# A nanobody against a NifU N-terminal domain

The nanobody covers a patch of helices and adjoining loops on a Chloroflexota NIF system FeS cluster assembly NifU N-terminal domain-containing protein. The surface combines acidic side chains, a methionine-rich hydrophobic area and an exposed, largely polar loop. All structures and binding changes here come from computation, and none has been checked by measurement.

Target sequence: MDRQTRIDFILDHYENPRHYGALPDATVTQQGVNPGCGDRVTIYLRVDGDERITAITFEGEGCTISQAGASIVAEMFTGKTLADVEGASAEFILEMFGREIAATRLKCATLGLNATKEAVSRLRITDC

Starting nanobody: EVQLVESGGGVVQPGGSLRLSCAASGFTFSYYAMYWYRQAAGIERELIASIDFFGFISYVKSVKGRFTISRDNSENTMYLQMNSLRAEDTGLYYCATVPSPSRFEPAKNHWGQGTLVTVSS

A model of the two together, with the target as the first chain:
């Protein structure tokens, strides 16, 4: 993917976020915030009896990188399992944003992923 | 405007195969995850398969190993290869994507009109 295509893809996720909005029947809702900068994302998950994410949506405010990152996460984890979320690293986000941008804005880039992982962690505690 | 057109449905015997297609237009197809849903009579639409930008694929348990999702970004087309069909696979099959009109409006699934698959014994 060349640099311009990557920029266009990121901007498209920011301007046209996938899965944006609250989910009325969410199994769990989790907010993530970046200290000191005002970025925030709320992740909504609906999970079935096979631990499969049947819907993932988000709402939020923040920089282009934090909101595009949340949009990418929502698209990536739709249809995946809780275990897939638990095992995911930030590597796919680093590839999407390019390593230079991701290295300087890692907290922004990973906000949505980390909130999703936190949501899954809360589901595991509740299922106990 | 976003358009999705499903095709390839039909009547087959149990154990048979069908290949569904979803032709997409009105958006940058390669930038979006694409989804297959199905709806049997009296049941809500069920997400059965997904394919994302990276090519990562998921399936619901009931179709895993029998169905194969794929996409051709040069043709703006997604496919669902359905093998070893069973009576419970009967239903209306939809392709979907979730473009948002803006950051200030909730995203809404865009659906095609569906293609009917009937597996008759």
């Amino acid at each position: 993917m060349d640099r311009q295509t990557r920029i266009d893809f990121i901007l498209d996720h920011y301007e046209n976020p996938r899965h944006y909005g609250a989910l009325p029947d969410a199994t769990v809702t989790q907010q993530g915030v970046n200290p000191g900068c005002g970025d925030r994302v709320t992740i909504y998950l609906r999970v079935d009896g096979d631990e499969r994410i049947t819907a993932i949506t988000f709402e939020g405010e923040g920089c282009t990188i934090s909101q595009a990152g949340a949009s990418i996460v929502a698209e990536m984890f739709t249809g995946k399992t809780l275990a897939d979320v638990e095992g995911a690293s930030a590597e796919f986000i680093l590839e999407m944003f390019g390593r230079e941008i991701a290295a300087t804005r890692l907290k922004c880039a990973t906000l949505g992923l980390n909130a999703t992982k936190e949501a899954v962690s809360r589901l595991r505690i509740t299922d106990c | 405007e976003v358009q999705l057109v499903e095709s390839g449905g039909g009547v087959v015997q149990p154990g048979g195969s069908l290949r569904l297609s979803c032709a997409a237009s009105g958006f940058t197809f390669s930038y979006y995850a694409m989804y297959w849903y199905r709806q049997a009579a009296g049941i809500e639409r069920e997400l059965i398969a997904s394919i994302d930008f990276f090519g990562f694929i998921s399936y619901v348990k009931s179709v895993k190993g029998r169905f194969t999702i794929s996409r051709d970004n040069s043709e703006n087309t997604m496919y669902l290869q359905m093998n070893s069909l069973r009576a419970e696979d009967t239903g209306l099959y939809y392709c979907a994507t979730v473009p948002s009109p803006s950051r200030f409006e909730p995203a809404k699934n865009h659906w095609g009109q569906g293609t009917l698959v009937t597996v008759s014994s």

Numbering runs sequentially along each chain, without an antibody scheme. Each mutant is compared with its parent, the best design up to that point.

## CDR3 and CDR1 on the target's N-terminal region

For S100->Y, the predicted effect on binding is strongly unfavorable. In the parent, this CDR3 serine lies against target loop residues N16 and P17. The tyrosine mutant cannot be placed reliably, perhaps because the ring needs more room than the loop allows.

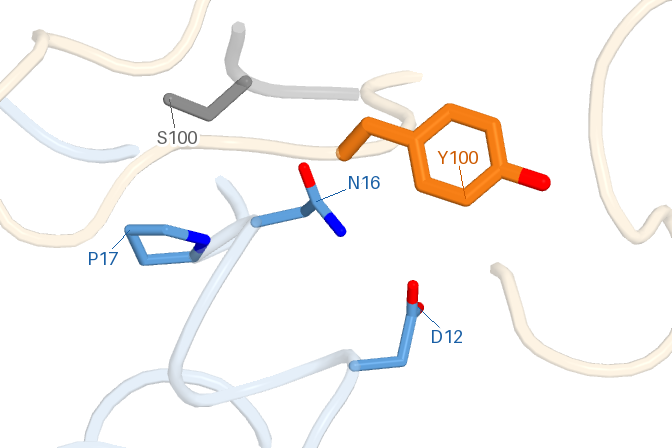
S100->Y laid onto the parent's pose, with the old side chain gray, the new one orange and target D12, N16 and P17 blue. Throughout, dashed lines are the polar contacts of just the one model drawn; the description keeps to bonds found in a majority of the models.

Y31->R is likely a major setback. The CDR1 tyrosine rests on target F9 and D12 and makes a backbone hydrogen bond to target R18. Arginine might suit the aspartate, but no dependable pose emerges, suggesting that the ring's packing matters.

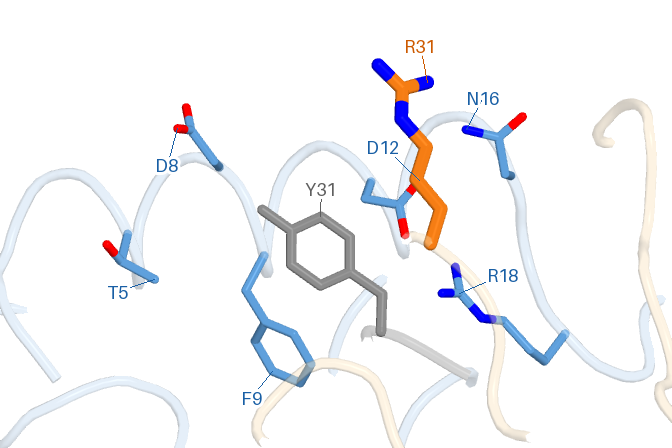
Y31->R beside target F9, D12 and R18.

## CDR2 near target M76 and K80

The F56->S mutant should bind more tightly than its parent. This CDR2 position trades packing on target M76 for a hydrogen bond to target K80, while binder F54 loses contact with target F92. The polar contact apparently outweighs the lost packing, and this mutant becomes the parent.

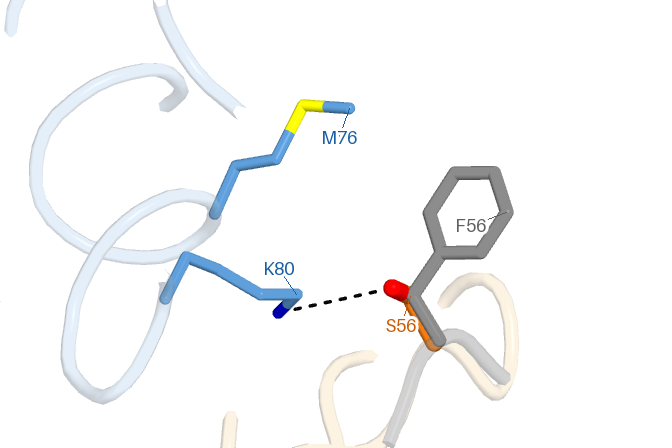
F56->S with target M76 and K80.

## Around target H19 and the flanking helices

With A107->V, modelled binding suffers badly. Either residue at this CDR3 position packs against target H19 and Y20. Farther away, framework residues L47 and V60 let go of target R52, which instead makes a backbone hydrogen bond with binder Y59. The branched side chain may shift how the whole nanobody sits.

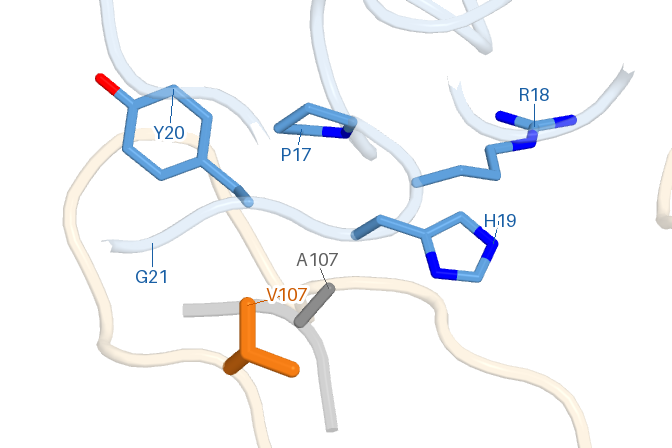
A107->V against the target loop from P17 to G21.

Predicted engagement falls sharply with Y31->R + V98->S. Binder R31 forms a salt bridge with target D12 and keeps the backbone bond to target R18, but the tyrosine's packing is gone. In CDR3, S98 only grazes target H19, where valine sits snugly, and binder L47 loses its bond to target R52. This pair alone cannot tell us how the cost divides.

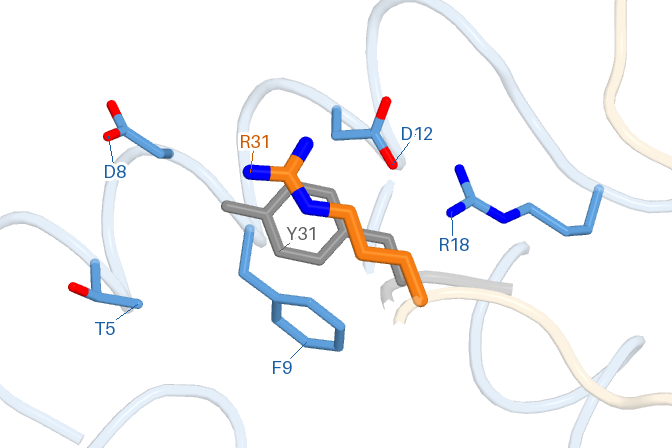
Y31->R in the double mutant, with target F9, D12 and R18.

Frankly, A33->N looks like a big step backward in the model. The CDR1 alanine sits against target E75 and makes a backbone hydrogen bond to it. Asparagine yields no convincing complex, and such a close approach probably leaves room for little beyond a methyl group.

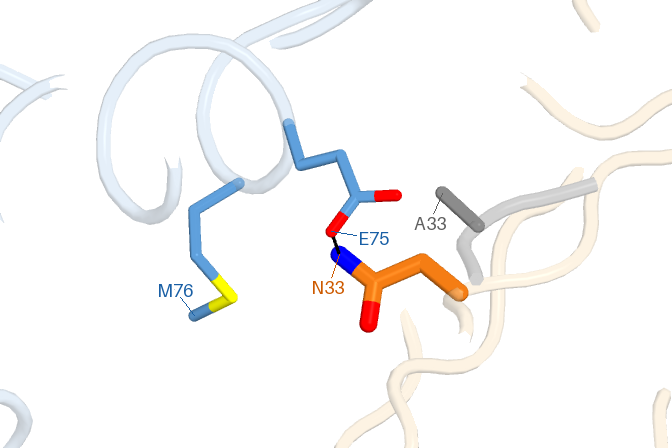
A33->N next to target E75 and M76.

## The hydrophobic patch under CDR2

The computed verdict on F54->R is heavily unfavorable. The parent's phenylalanine lies on target M96, a good nonpolar partner for an aromatic ring. The mutant has no reliable pose, plausibly because a charge is costly to bury here.

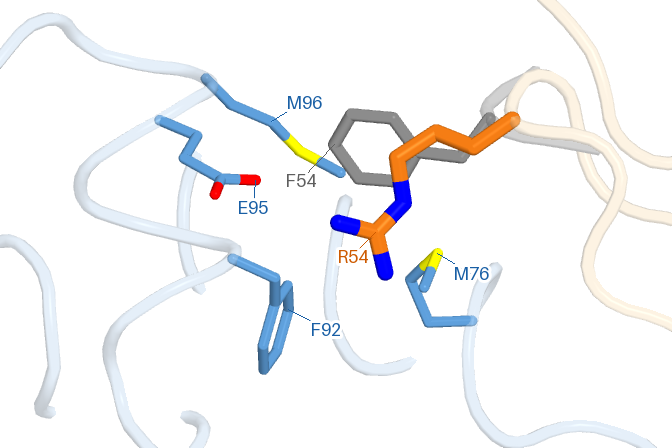
F54->R among target M76, F92, E95 and M96.

## Along the target's first helix and loop

S100->H is likely a severe setback. The binder's serine fits against target N16, whereas the histidine mutant has no well-defined position on the target. Histidine and tyrosine differ chemically but both carry rings, which points to size as the problem.

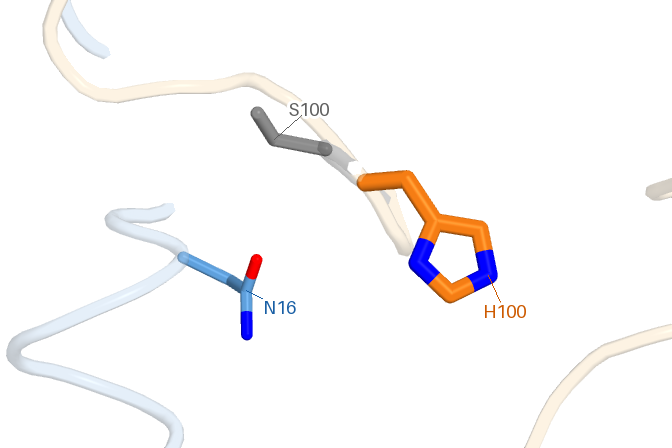
S100->H beside target N16.

The Y35->F mutant should bind far less tightly than the parent. This CDR1 tyrosine packs against target H19 and T78 and hydrogen-bonds to the histidine. Removing just the hydroxyl leaves no trustworthy pose, so that bond is probably an important anchor.

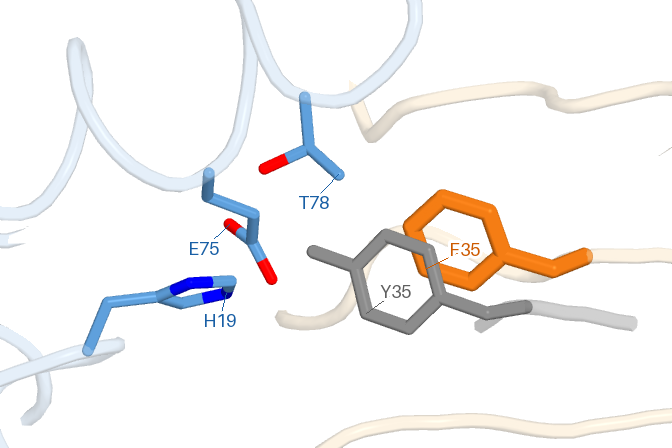
Y35->F with target H19, E75 and T78.

When Y31->R is made alone on the S56 parent, predicted binding suffers. Arginine again pairs with target D12 and retains the backbone bond to target R18, but the salt bridge seems not to repay the lost packing on target F9 and D12. The penalty is smaller than for Y31->R + V98->S, implying that binder V98 makes a contribution of its own.

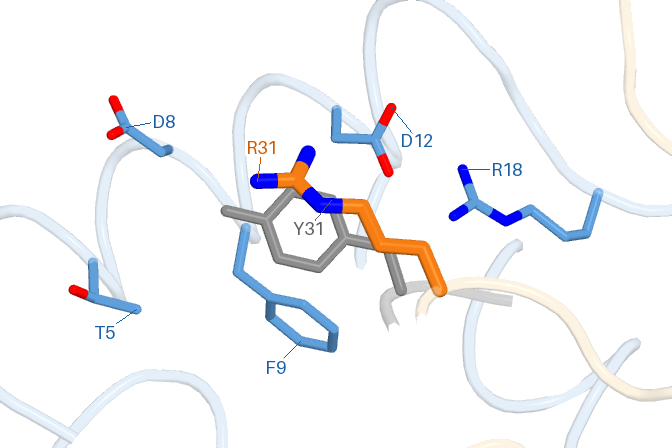
Y31->R on the S56 parent, near target F9, D12 and R18.

Modelled engagement drops steeply with S102->K. Both side chains at this CDR3 position merely brush target E15, and the lysine makes no salt bridge. Target R52 again exchanges its contacts with binder L47 and V60 for a backbone bond with binder Y59. The local contacts do not explain so large a loss.

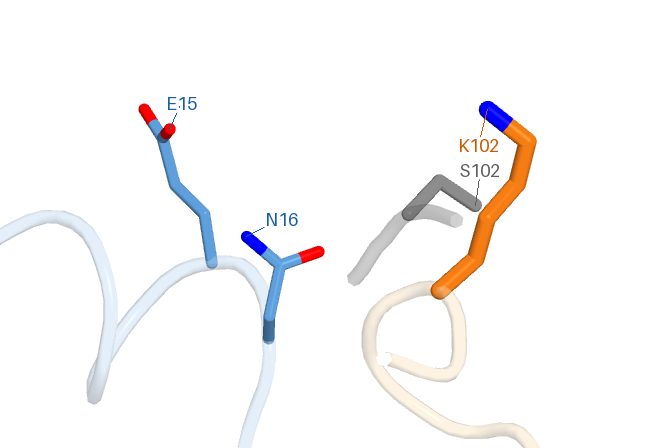
S102->K near target E15 and N16.

## The base of CDR2

S50->Q looks like a long step backward in the prediction. The binder's serine hydrogen-bonds to the backbone of target T78, while glutamine only skims target E75, M76, T78 and K80. Binder L47 also loses its bond to target R52, and binder S58 comes off target G79. The longer side chain probably overshoots its partner and pushes the surfaces apart.

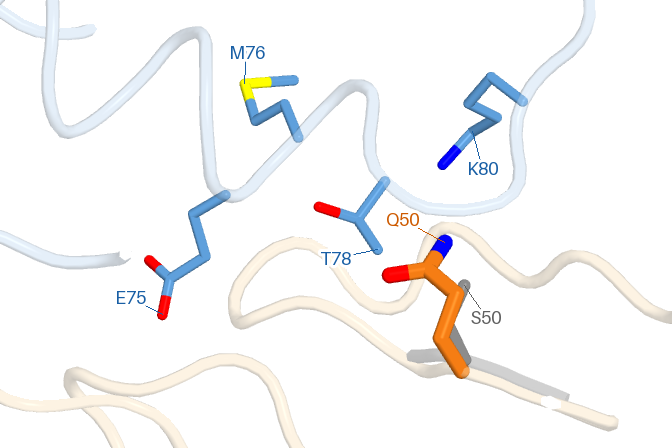
S50->Q with target E75, M76, T78 and K80.

## Facing target D12 and E15

For S102->D, the computed call is strongly unfavorable. The binder's serine has only glancing contact with target E15, and the aspartate mutant cannot be placed with confidence. Charge repulsion is conceivable, but lysine also fares badly, so a role for serine in shaping CDR3 would fit both results better.

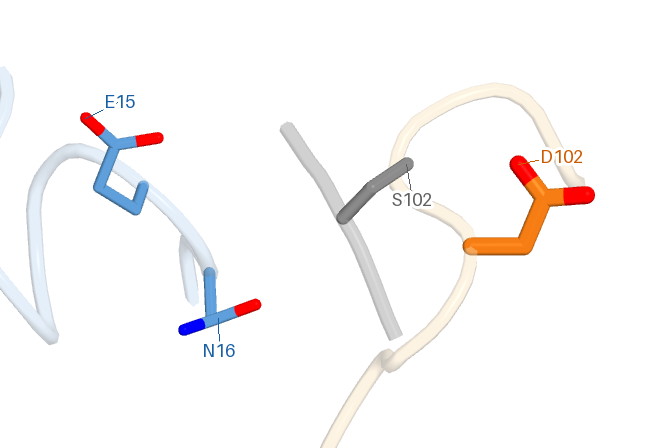
S102->D laid onto the parent's pose, near target E15 and N16.

Y31->E is likely a serious setback. It removes the binder's ring from target F9 and D12 and brings an acid toward an already acidic helix, leaving no credible pose. Since both charges lose here, aromatic packing is the probable requirement, with repulsion perhaps an added cost for glutamate.

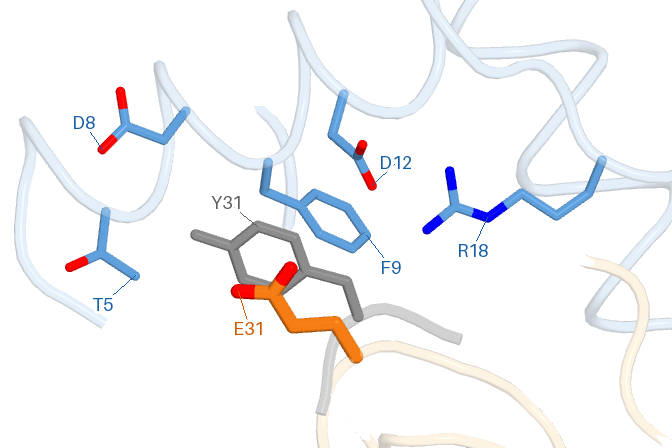
Y31->E beside target D8, F9, D12 and R18.

The Y32->F + I57->F mutant should bind less tightly than the parent. In CDR1, F32 still lies against target R18 but lacks the hydroxyl that bonds to target D12. In CDR2, position 57 hardly reaches target K80 with either side chain. The missing hydrogen bond is a plausible cause, though neither mutation is tested alone.

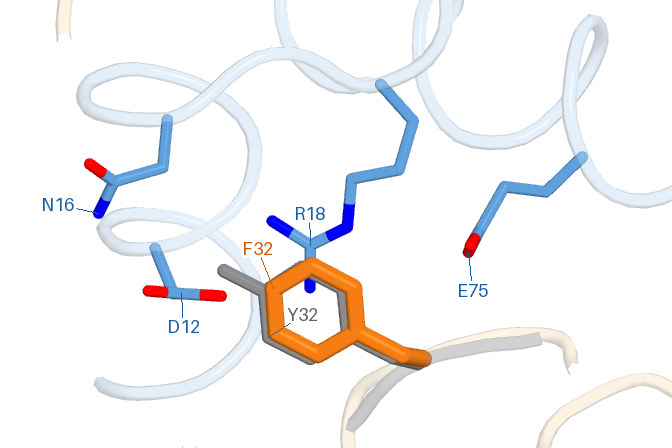
Y32->F with target D12, N16, R18 and E75.

## Peripheral positions in CDR3 and CDR2

With P99->R, predicted binding improves. The CDR3 proline has no consistent target contact, and arginine only lightly touches target N16, P17 and R18. Elsewhere, binder Y32 gains packing on target D12 and a hydrogen bond to target R18, and binder F53 gains contact with target M1. Releasing proline's backbone constraint may let the loops settle closer. R99 is carried forward alongside S56.

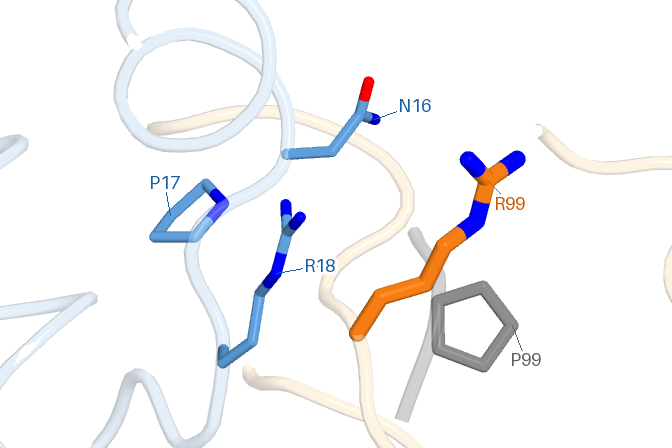
P99->R beside target N16, P17 and R18.

Engagement is expected to strengthen with D52->N + N109->Y. In CDR2, D52 just grazes target M76, while N52 also brushes target E75 and K80. In CDR3, Y109 makes faint contact with target H19, where asparagine has no steady partner. Binder F54 also picks up packing on target I72. Removing a negative charge near target E75 could help, as could the added ring, but their effects cannot be separated. Both mutations are kept.

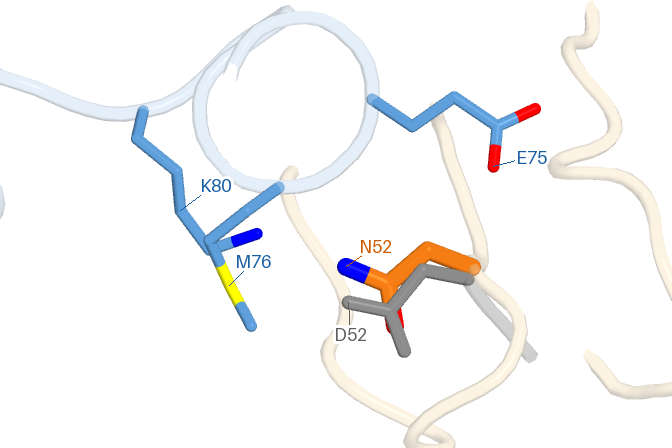
D52->N with target E75, M76 and K80.

## The whole interface

The best design of the series carries D52->N + F56->S + P99->R + N109->Y. It is predicted to bind far better than the starting nanobody, and its interface is modelled with confidence.

Final nanobody: EVQLVESGGGVVQPGGSLRLSCAASGFTFSYYAMYWYRQAAGIERELIASINFFGSISYVKSVKGRFTISRDNSENTMYLQMNSLRAEDTGLYYCATVRSPSRFEPAKYHWGQGTLVTVSS

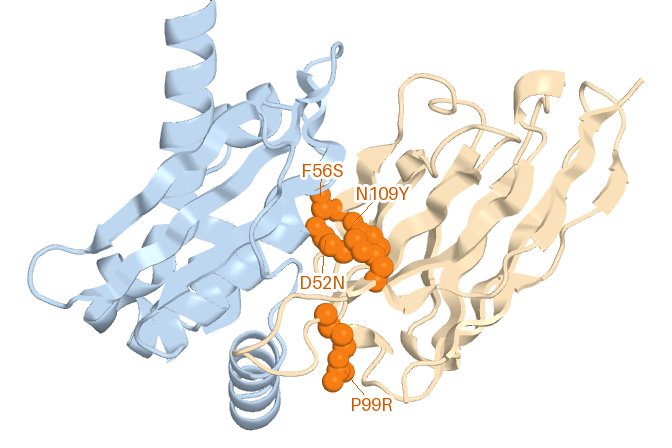
The final complex, with the target pale blue, the binder pale orange and side chains that differ from the start as orange spheres.

The predictions favor a binder anchored by aromatic residues. In CDR1, Y31 covers target F9 and D12, while Y32 and Y35 offer hydroxyls to target D12 and H19. In CDR2, F53 and F54 share the hydrophobic patch around target M96, and in CDR3, V98 supplies nonpolar packing on target H19.

Where the chains approach closely, the models prefer small binder residues: A33 against target E75, S50 at the backbone of target T78, and S100 and A107 along the target loop from N16 to Y20. They also favor serine at binder position 56, within hydrogen-bonding reach of target K80, and at 102 for less obvious reasons. At the binder's periphery, arginine is preferred to proline at 99, and N52 and Y109 are favored as a pair.

The changes to avoid, on these predictions, are adding bulk at the close-fitting positions, stripping hydrogen-bonding hydroxyls, and replacing the binder's rings at 31 or 54 with charged side chains, even where a salt bridge is on offer.